# Tuning a nanobody against an ACT domain protein

The starting design is a nanobody (VHH) of 125 residues, and the prediction cannot say with confidence where it sits on its target, an ACT domain protein from Blastomonas. All structures and outcomes here are computed, and none has been checked by experiment.

Target sequence: MSCENWRFEVEAMIDPQSLLRVLGYFAQRSVVPDALQMRVGDDKMTISLTVSDLARAHALIVAAKLEQIVLVQSVRLDELEQTERERAAA

Starting nanobody: QVQLVETGGGLVQAGGSLRLSCAASGRDFIIAVMAWFRQAPGTEREFVALIKRDGRTNYADSVKGRFVISRDNDKNMAYLQMNSLKSEDTAIYYCGARVIRVGRPSAPPGGIDYWGQGTQVTVSS

Folding the sequences together gives this model.
Amino acid sequence: MSCENWRFEVEAMIDPQSLLRVLGYFAQRSVVPDALQMRVGDDKMTISLTVSDLARAHALIVAAKLEQIVLVQSVRLDELEQTERERAAA
Amino acid sequence: QVQLVETGGGLVQAGGSLRLSCAASGRDFIIAVMAWFRQAPGTEREFVALIKRDGRTNYADSVKGRFVISRDNDKNMAYLQMNSLKSEDTAIYYCGARVIRVGRPSAPPGGIDYWGQGTQVTVSS
Repeated sequence: MSCENWRFEVEAMIDPQSLLRVLGYFAQRSVVPDALQMRVGDDKMTISLTVSDLARAHALIVAAKLEQIVLVQSVRLDELEQTERERAAA
Repeated sequence: QVQLVETGGGLVQAGGSLRLSCAASGRDFIIAVMAWFRQAPGTEREFVALIKRDGRTNYADSVKGRFVISRDNDKNMAYLQMNSLKSEDTAIYYCGARVIRVGRPSAPPGGIDYWGQGTQVTVSS
């Protein structure tokens, strides 16, 4: 399988450790996300990460592992379209 | 798409044991939760046991101490070891799974995404 670019959308409890535990998983795997955004809403935190060059099977495993973090409520995994980046670069 | 197939059902005497298996097949998915539910005639489907990918489990009070759920993540299998069976355990047993898939929400909150067809367990006295 080829490698693709991915977006992980993590919903977590509002807790000082939520972001740290999510990032700790990536650090344990020696993966540096390309981008990170965090928003704190009324009832939850949303942590959005983008990761380049990850095989589909590996991205699914990452999403499953993130969902098992105690403070994490859900994880959504989206594939980023290469066409959008190619059009933006042209 | 994920398909779940239960095996291991049958007829067993009270006090006996039985082991159910659930095999998941498909592509581009990871199973977050495997669960067993059961339904006896004239009743609603009821929760029996679940197991998360990291091995954490939950059991209905009616089966605690008698049933043991386990899973094999590499084979996409789940198992329900049923010991000290009682006539009240007679039911159709269903395997259910919550999955993580690309391009869709990983699962509805607290929900089961896919169900098997069920396997009959009959406990005779």

Residues are numbered sequentially along each chain, without an antibody numbering scheme. Every change is made in the binder, mostly or wholly within its CDR loops, and each round is compared with the reference, the best design up to that point.

## 1. R53K + R101G

The binder's R53 lies in CDR2 and R101 in CDR3, and neither has a partner that can be assigned. What happens to predicted affinity when R53K + R101G is introduced?

It falls, and the binder still has no dependable position. Lysine keeps the positive charge while glycine removes a side chain, but without a pose the contacts cannot explain the loss. The starting design remains the reference.

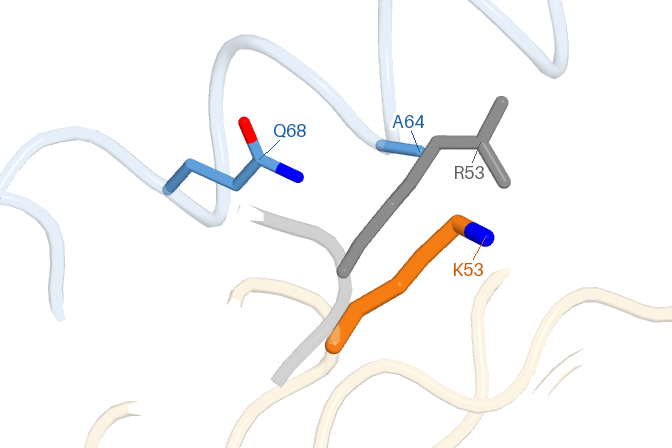
R53K near the target's A64 and Q68, with the old side chain gray, the new one orange and target residues blue. In every panel, a dashed line is a polar contact in that particular model; some don't hold up in repeat predictions, and the text doesn't count them.

## 2. R101E + S106T

Both positions lie in CDR3 and have no known contacts yet. Is R101E + S106T harmful or helpful?

Helpful, according to the prediction, and the pair becomes part of the reference. The binder now settles into a definite position. Its T106 rests against the target's E67 and hydrogen-bonds to the backbone of V75, including a backbone-to-backbone bond, while its E101 grazes the target's L60 and L77. Anchoring the loop to a strand may help, as may the charge reversal, but neither change can be credited alone.

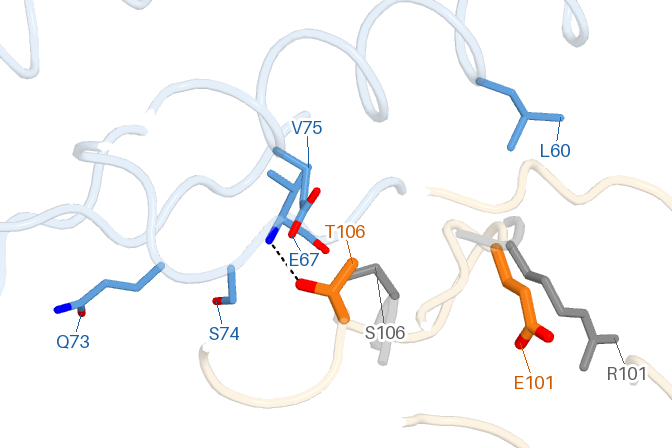
R101E + S106T with the target's L60, E67, Q73, S74 and V75.

## 3. R104S + T106I

In CDR3, R104 brushes the target's V75 and R76, and T106 touches E67 and bonds to V75. Does R104S + T106I make the modelled binder stickier?

No, less sticky, and its placement becomes uncertain again. Isoleucine lacks threonine's hydroxyl, and serine lacks arginine's reach and charge. Either could matter, and both are discarded.

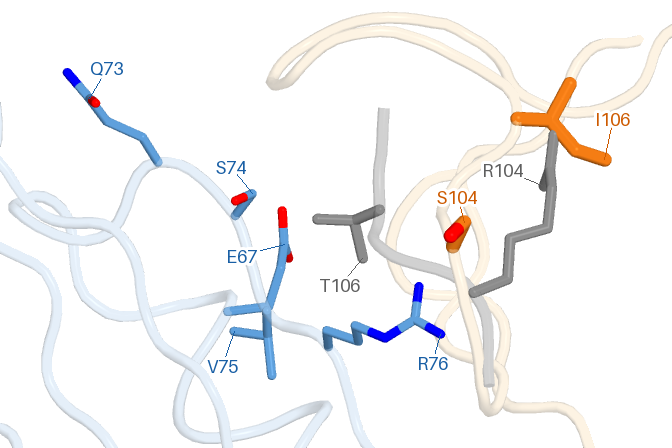
R104S + T106I laid onto the earlier pose, beside the target's E67 and Q73 through R76.

## 4. I100Y

The binder's I100, in CDR3, nestles against A63, A64 and E67 on a target helix. If we introduced I100Y, should we expect an improvement?

No, expect a steep decline, with no reliable pose left. The small alanines probably offer a close-fitting surface that suits isoleucine but leaves too little room for a tyrosine ring. I100 stays.

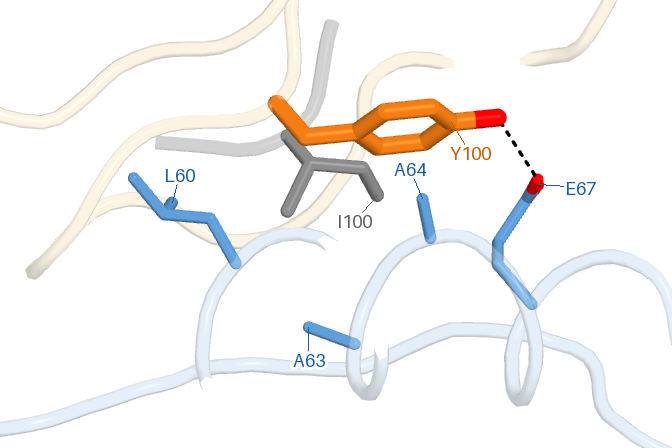
I100Y with the target's L60, A63, A64 and E67.

## 5. R98N

The binder's R98, in CDR3, lies against the target's E67, forms a salt bridge with it and hydrogen-bonds to the backbone of Q73. What does R98N do to predicted affinity?

It falls sharply, and the model can no longer place the binder. Asparagine is short and neutral, so it probably cannot replace either arginine's charge pairing or its reach. R98 is kept.

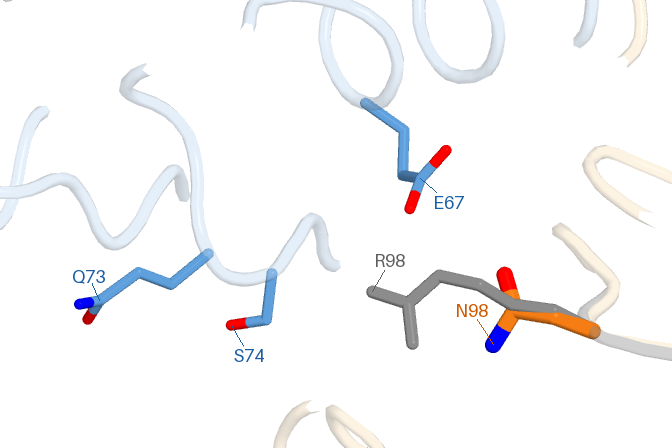
R98N laid onto the earlier pose, near the target's E67, Q73 and S74.

## 6. R53Y

In the reference, R53 of CDR2 holds its positive charge close to the target's K65, which is also positive. Is R53Y harmful or helpful?

Very helpful, the prediction suggests, and it joins the reference. Y53 lies across the target's I61, A64 and K65 and makes a hydrogen bond involving backbone with Q68. The binder's D54 and R56 now engage Q68 too. In CDR3, P105 eases away from the target's R76, and T106 loses its backbone-to-backbone bond with V75. The likely gain comes from replacing charge repulsion with a ring that covers the helix's nonpolar surface.

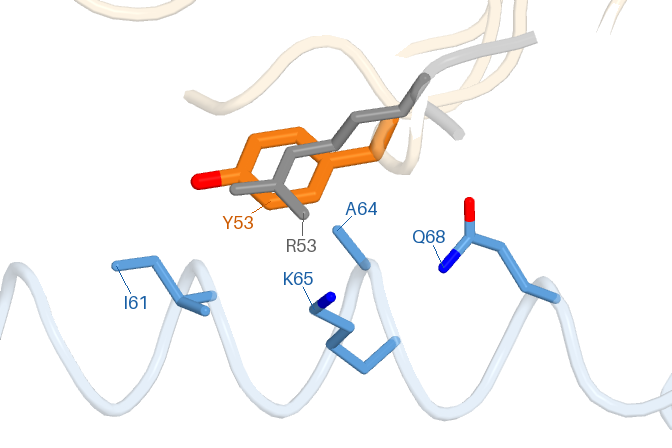
R53Y with the target's I61, A64, K65 and Q68.

## 7. P105Q

The binder's P105, in CDR3, now only skims the target's R76. Does P105Q make the binder stickier in the model?

No, about equally sticky. Glutamine lightly touches the target's S74 and R76, and seems too peripheral to add anything useful. The reference is unchanged.

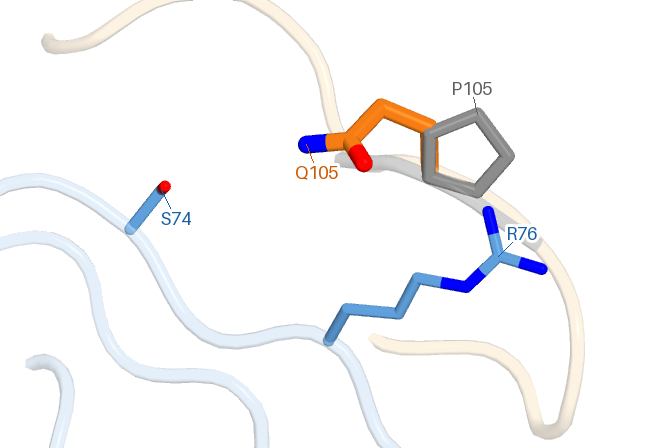
P105Q beside the target's S74 and R76.

## 8. R56W

The binder's R56, in CDR2, hydrogen-bonds to the backbone of the target's Q68. Should we expect R56W to improve the binder?

No, expect no meaningful change. Tryptophan finds no lasting partner, while the binder's K52 comes to rest on Q68. The lost bond may be dispensable, or the new contact may offset it. The reference keeps arginine.

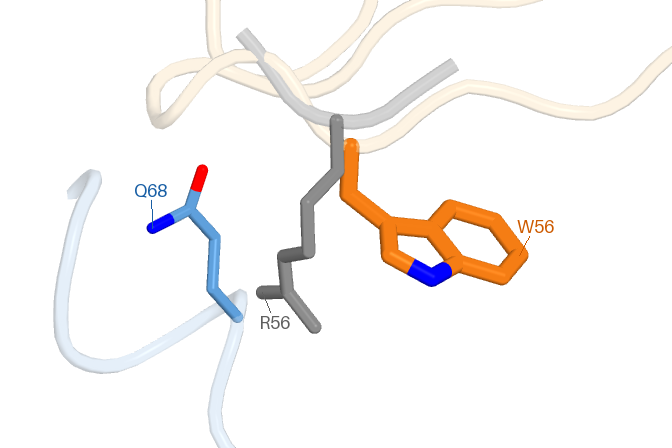
R56W near the target's Q68.

## 9. P105K

The binder's P105 still has only its faint contact with the target's R76. What happens to computed affinity with P105K?

It holds steady. Lysine also just brushes R76, and the like charges bring no evident penalty, perhaps because the flexible side chain can turn toward solvent. The change is not adopted.

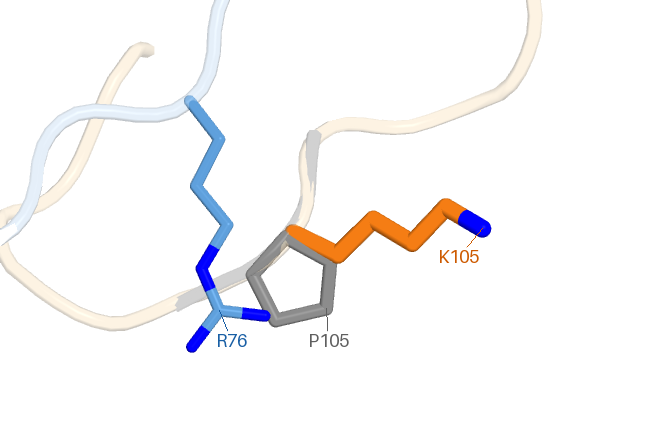
P105K beside the target's R76.

## 10. I30V + D54A

I30, in CDR1, sits against the target's L60, I61 and A64. D54, in CDR2, leans on the target's Q68 and shares a backbone hydrogen bond with it. Is I30V + D54A harmful or helpful?

Harmful, by the prediction, so both are dropped. V30 no longer reaches I61, and A54 keeps the hydrogen bond but loses the close fit against Q68. The binder's K52 picks up Q68, while its I100 loses the target's E67. Two smaller side chains probably leave a looser interface, though their shares cannot be separated.

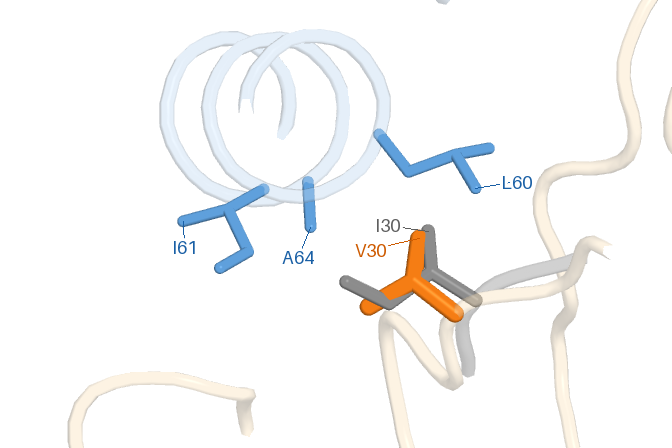
I30V with the target's L60, I61 and A64.

## 11. R104V + P105L

These CDR3 neighbors each make glancing contact with the target's R76. Does R104V + P105L make the modelled binder stickier?

No, much less sticky, and the pair is set aside. L105 presses against R76 and V104 grazes V75 and R76, but the binder's Y53 loses its hydrogen bond to the target's Q68. The loop may be shifting the whole binder, although these contacts hardly explain so large a drop. Position 105 has tolerated other residues, which casts some suspicion on R104V without isolating it.

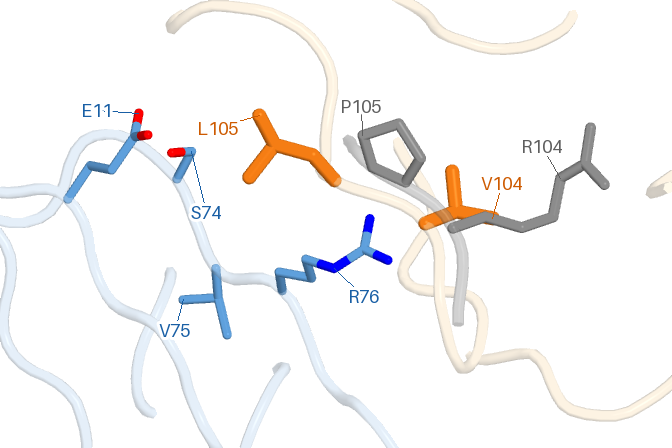
R104V + P105L with the target's E11, S74, V75 and R76.

## 12. T106P

The binder's T106, in CDR3, retains a hydrogen bond to the backbone of the target's V75. If we introduced T106P, should we expect an improvement?

Yes, an improvement is expected, and proline enters the reference. The hydrogen bond goes, and P106 touches the target's S74, V75 and R76 only lightly, so contacts do not account for the gain. Following P105, a second proline may stiffen the loop in a favorable shape. The hydroxyl is evidently not essential in this design.

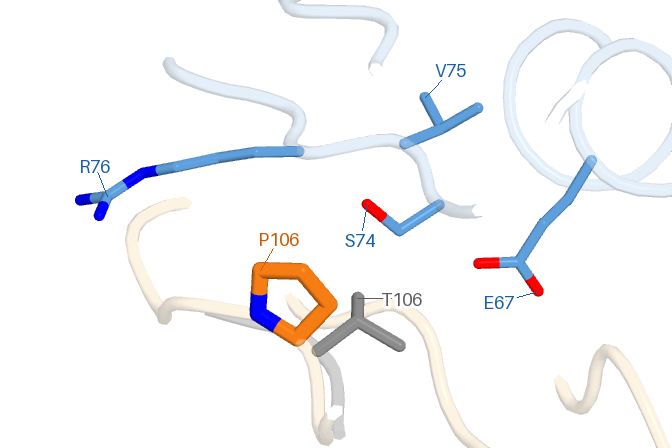
T106P with the target's E67, S74, V75 and R76.

## 13. R98N

In the updated reference, the binder's R98 still lies along the target's E67 and forms a salt bridge with it. What happens to predicted affinity when R98N is introduced here?

It falls sharply, and the pose becomes unreliable. The gains at positions 53 and 106 apparently cannot make up for the missing charge pair, so R98 stays.

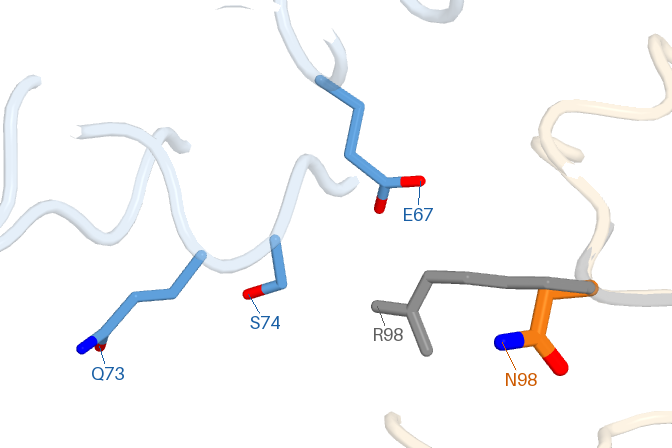
R98N laid onto the reference pose, with the target's E67, Q73 and S74.

## 14. Y53N + R98D

The binder's Y53 covers the target's I61, A64 and K65 and bonds to Q68, while its R98 pairs with E67. Is Y53N + R98D harmful or helpful?

Very harmful in the prediction, which finds no convincing placement. Asparagine gives up the broad ring, and aspartate would bring a negative charge toward E67. Either is a plausible cause, and neither is carried forward.

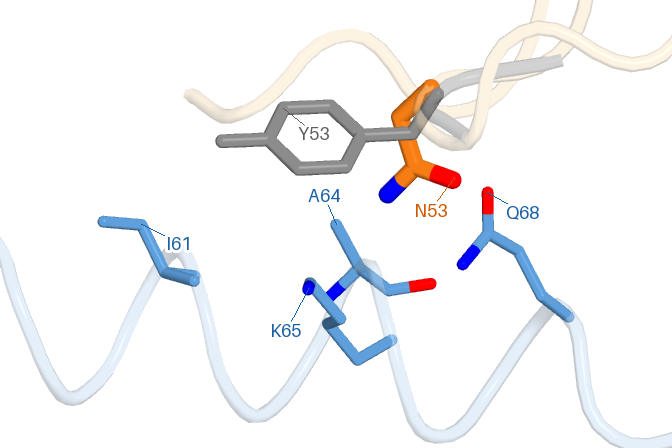
Y53N laid onto the earlier pose, beside the target's I61, A64, K65 and Q68.

## 15. V33A + Y53R

V33, in CDR1, has no consistent contact with the target, whereas Y53 lies on the helix from I61 to Q68. Does V33A + Y53R make the binder stickier in the model?

No, far less sticky, and the reference stands. A33 has no regular partner either, and R53 only skims the target's A64 and Q68. Losing the ring is the likelier cause, since this reverses round 6, but V33A could also affect how the loops are supported.

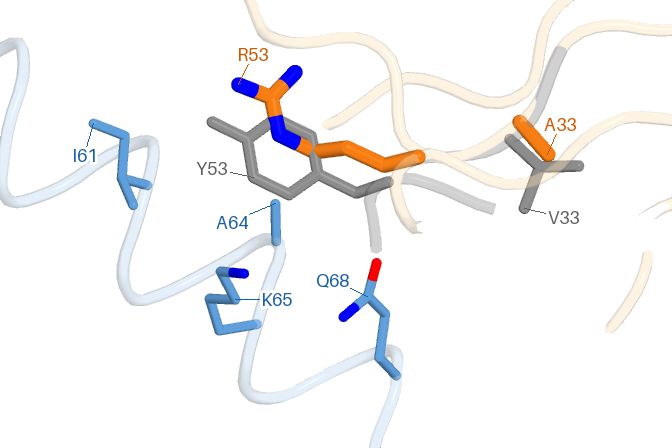
V33A + Y53R with the target's I61, A64, K65 and Q68.

## 16. R98F

The binder's R98 offers the target's E67 both close contact and an opposite charge. Should we expect R98F to improve the binder?

No, expect a large decline and no trustworthy pose. Phenylalanine supplies bulk but cannot form a salt bridge, which suggests that size alone is not enough here. Arginine is retained.

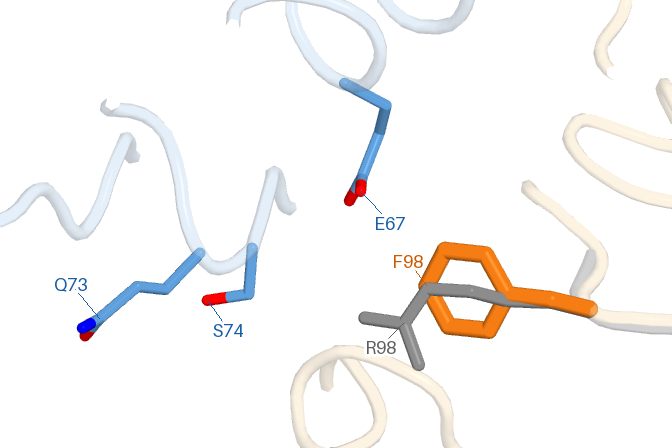
R98F with the target's E67, Q73 and S74.

## 17. P109Y

The binder's P109, in CDR3, rests on the target's Q73. What does P109Y do to computed affinity?

It holds steady. Tyrosine rests on Q73 as well, while the binder's I100 loses contact with the target's A64. There seems to be room for a ring but no net benefit, and proline stays.

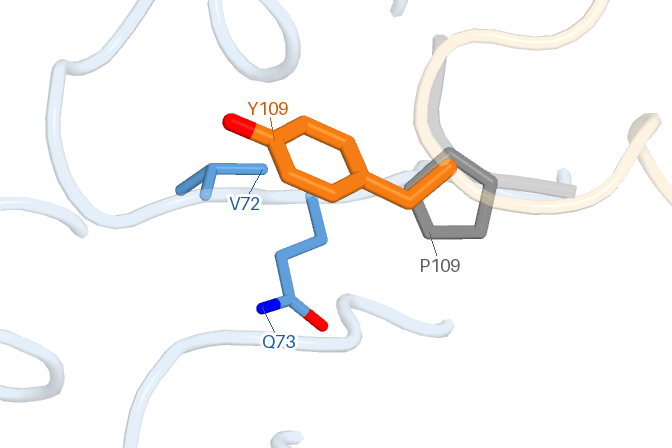
P109Y beside the target's V72 and Q73.

## 18. R98D

The binder's R98 remains in its salt bridge with the target's E67. Is R98D, on its own, harmful or helpful?

Very harmful, as modelled, and the binder has no settled position. A short acidic side chain probably turns attraction to E67 into repulsion. This change alone can undo the pose, so round 14 says little about Y53N. The reference is kept.

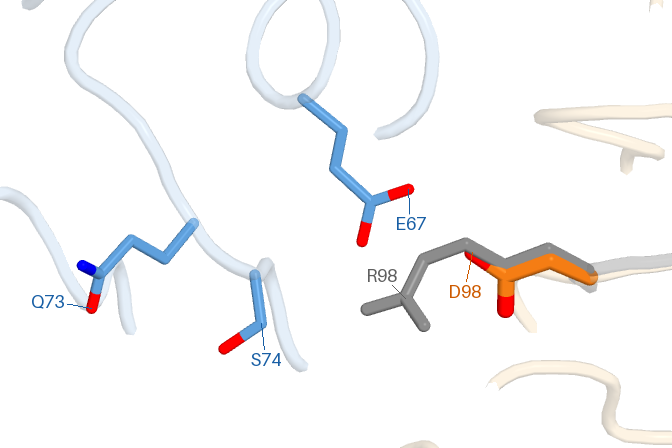
R98D laid onto the earlier pose, near the target's E67, Q73 and S74.

## The resulting design

The best design is the reference from round 12, which differs from the start by R53Y + R101E + S106P. It is predicted to bind far better than the start, with a confidently modelled interface.

Final nanobody: QVQLVETGGGLVQAGGSLRLSCAASGRDFIIAVMAWFRQAPGTEREFVALIKYDGRTNYADSVKGRFVISRDNDKNMAYLQMNSLKSEDTAIYYCGARVIEVGRPPAPPGGIDYWGQGTQVTVSS

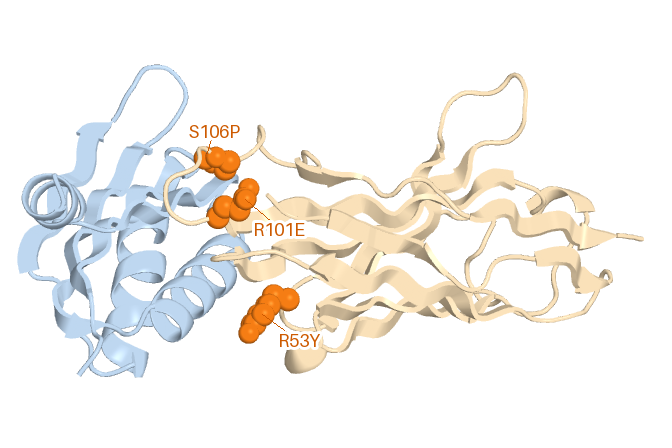
The final complex, with the target pale blue, the binder pale orange and the side chains that differ from the start as orange spheres.

## What does this target want from a binder?

The predictions favor covering the target's helix from R56 to Q68 together with the nearby strand. They most consistently favor arginine at binder position 98, paired with the target's E67. Neutral, aromatic and acidic replacements all lose the pose.

On the helix's nonpolar face, they favor tyrosine at binder position 53 over I61, A64 and K65, and a compact hydrophobic residue at 100 against A63 and A64. Isoleucine at 30 and aspartate at 54 look worth keeping, though they were only changed together.

Other modelled contacts were never varied. The binder's D28 forms a salt bridge with the target's R56, its V102 meets W6 and L60, and its G103 makes backbone hydrogen bonds with R76 and L77.

Proline is favored at binder position 106, possibly for loop shape, while 56, 105 and 109 tolerate the single changes tried. The predictions argue against arginine at 53 beside the target's K65, a bulky ring at 100 and any loss of R98. They also suggest caution with R104, since both pairs that replaced it fared worse.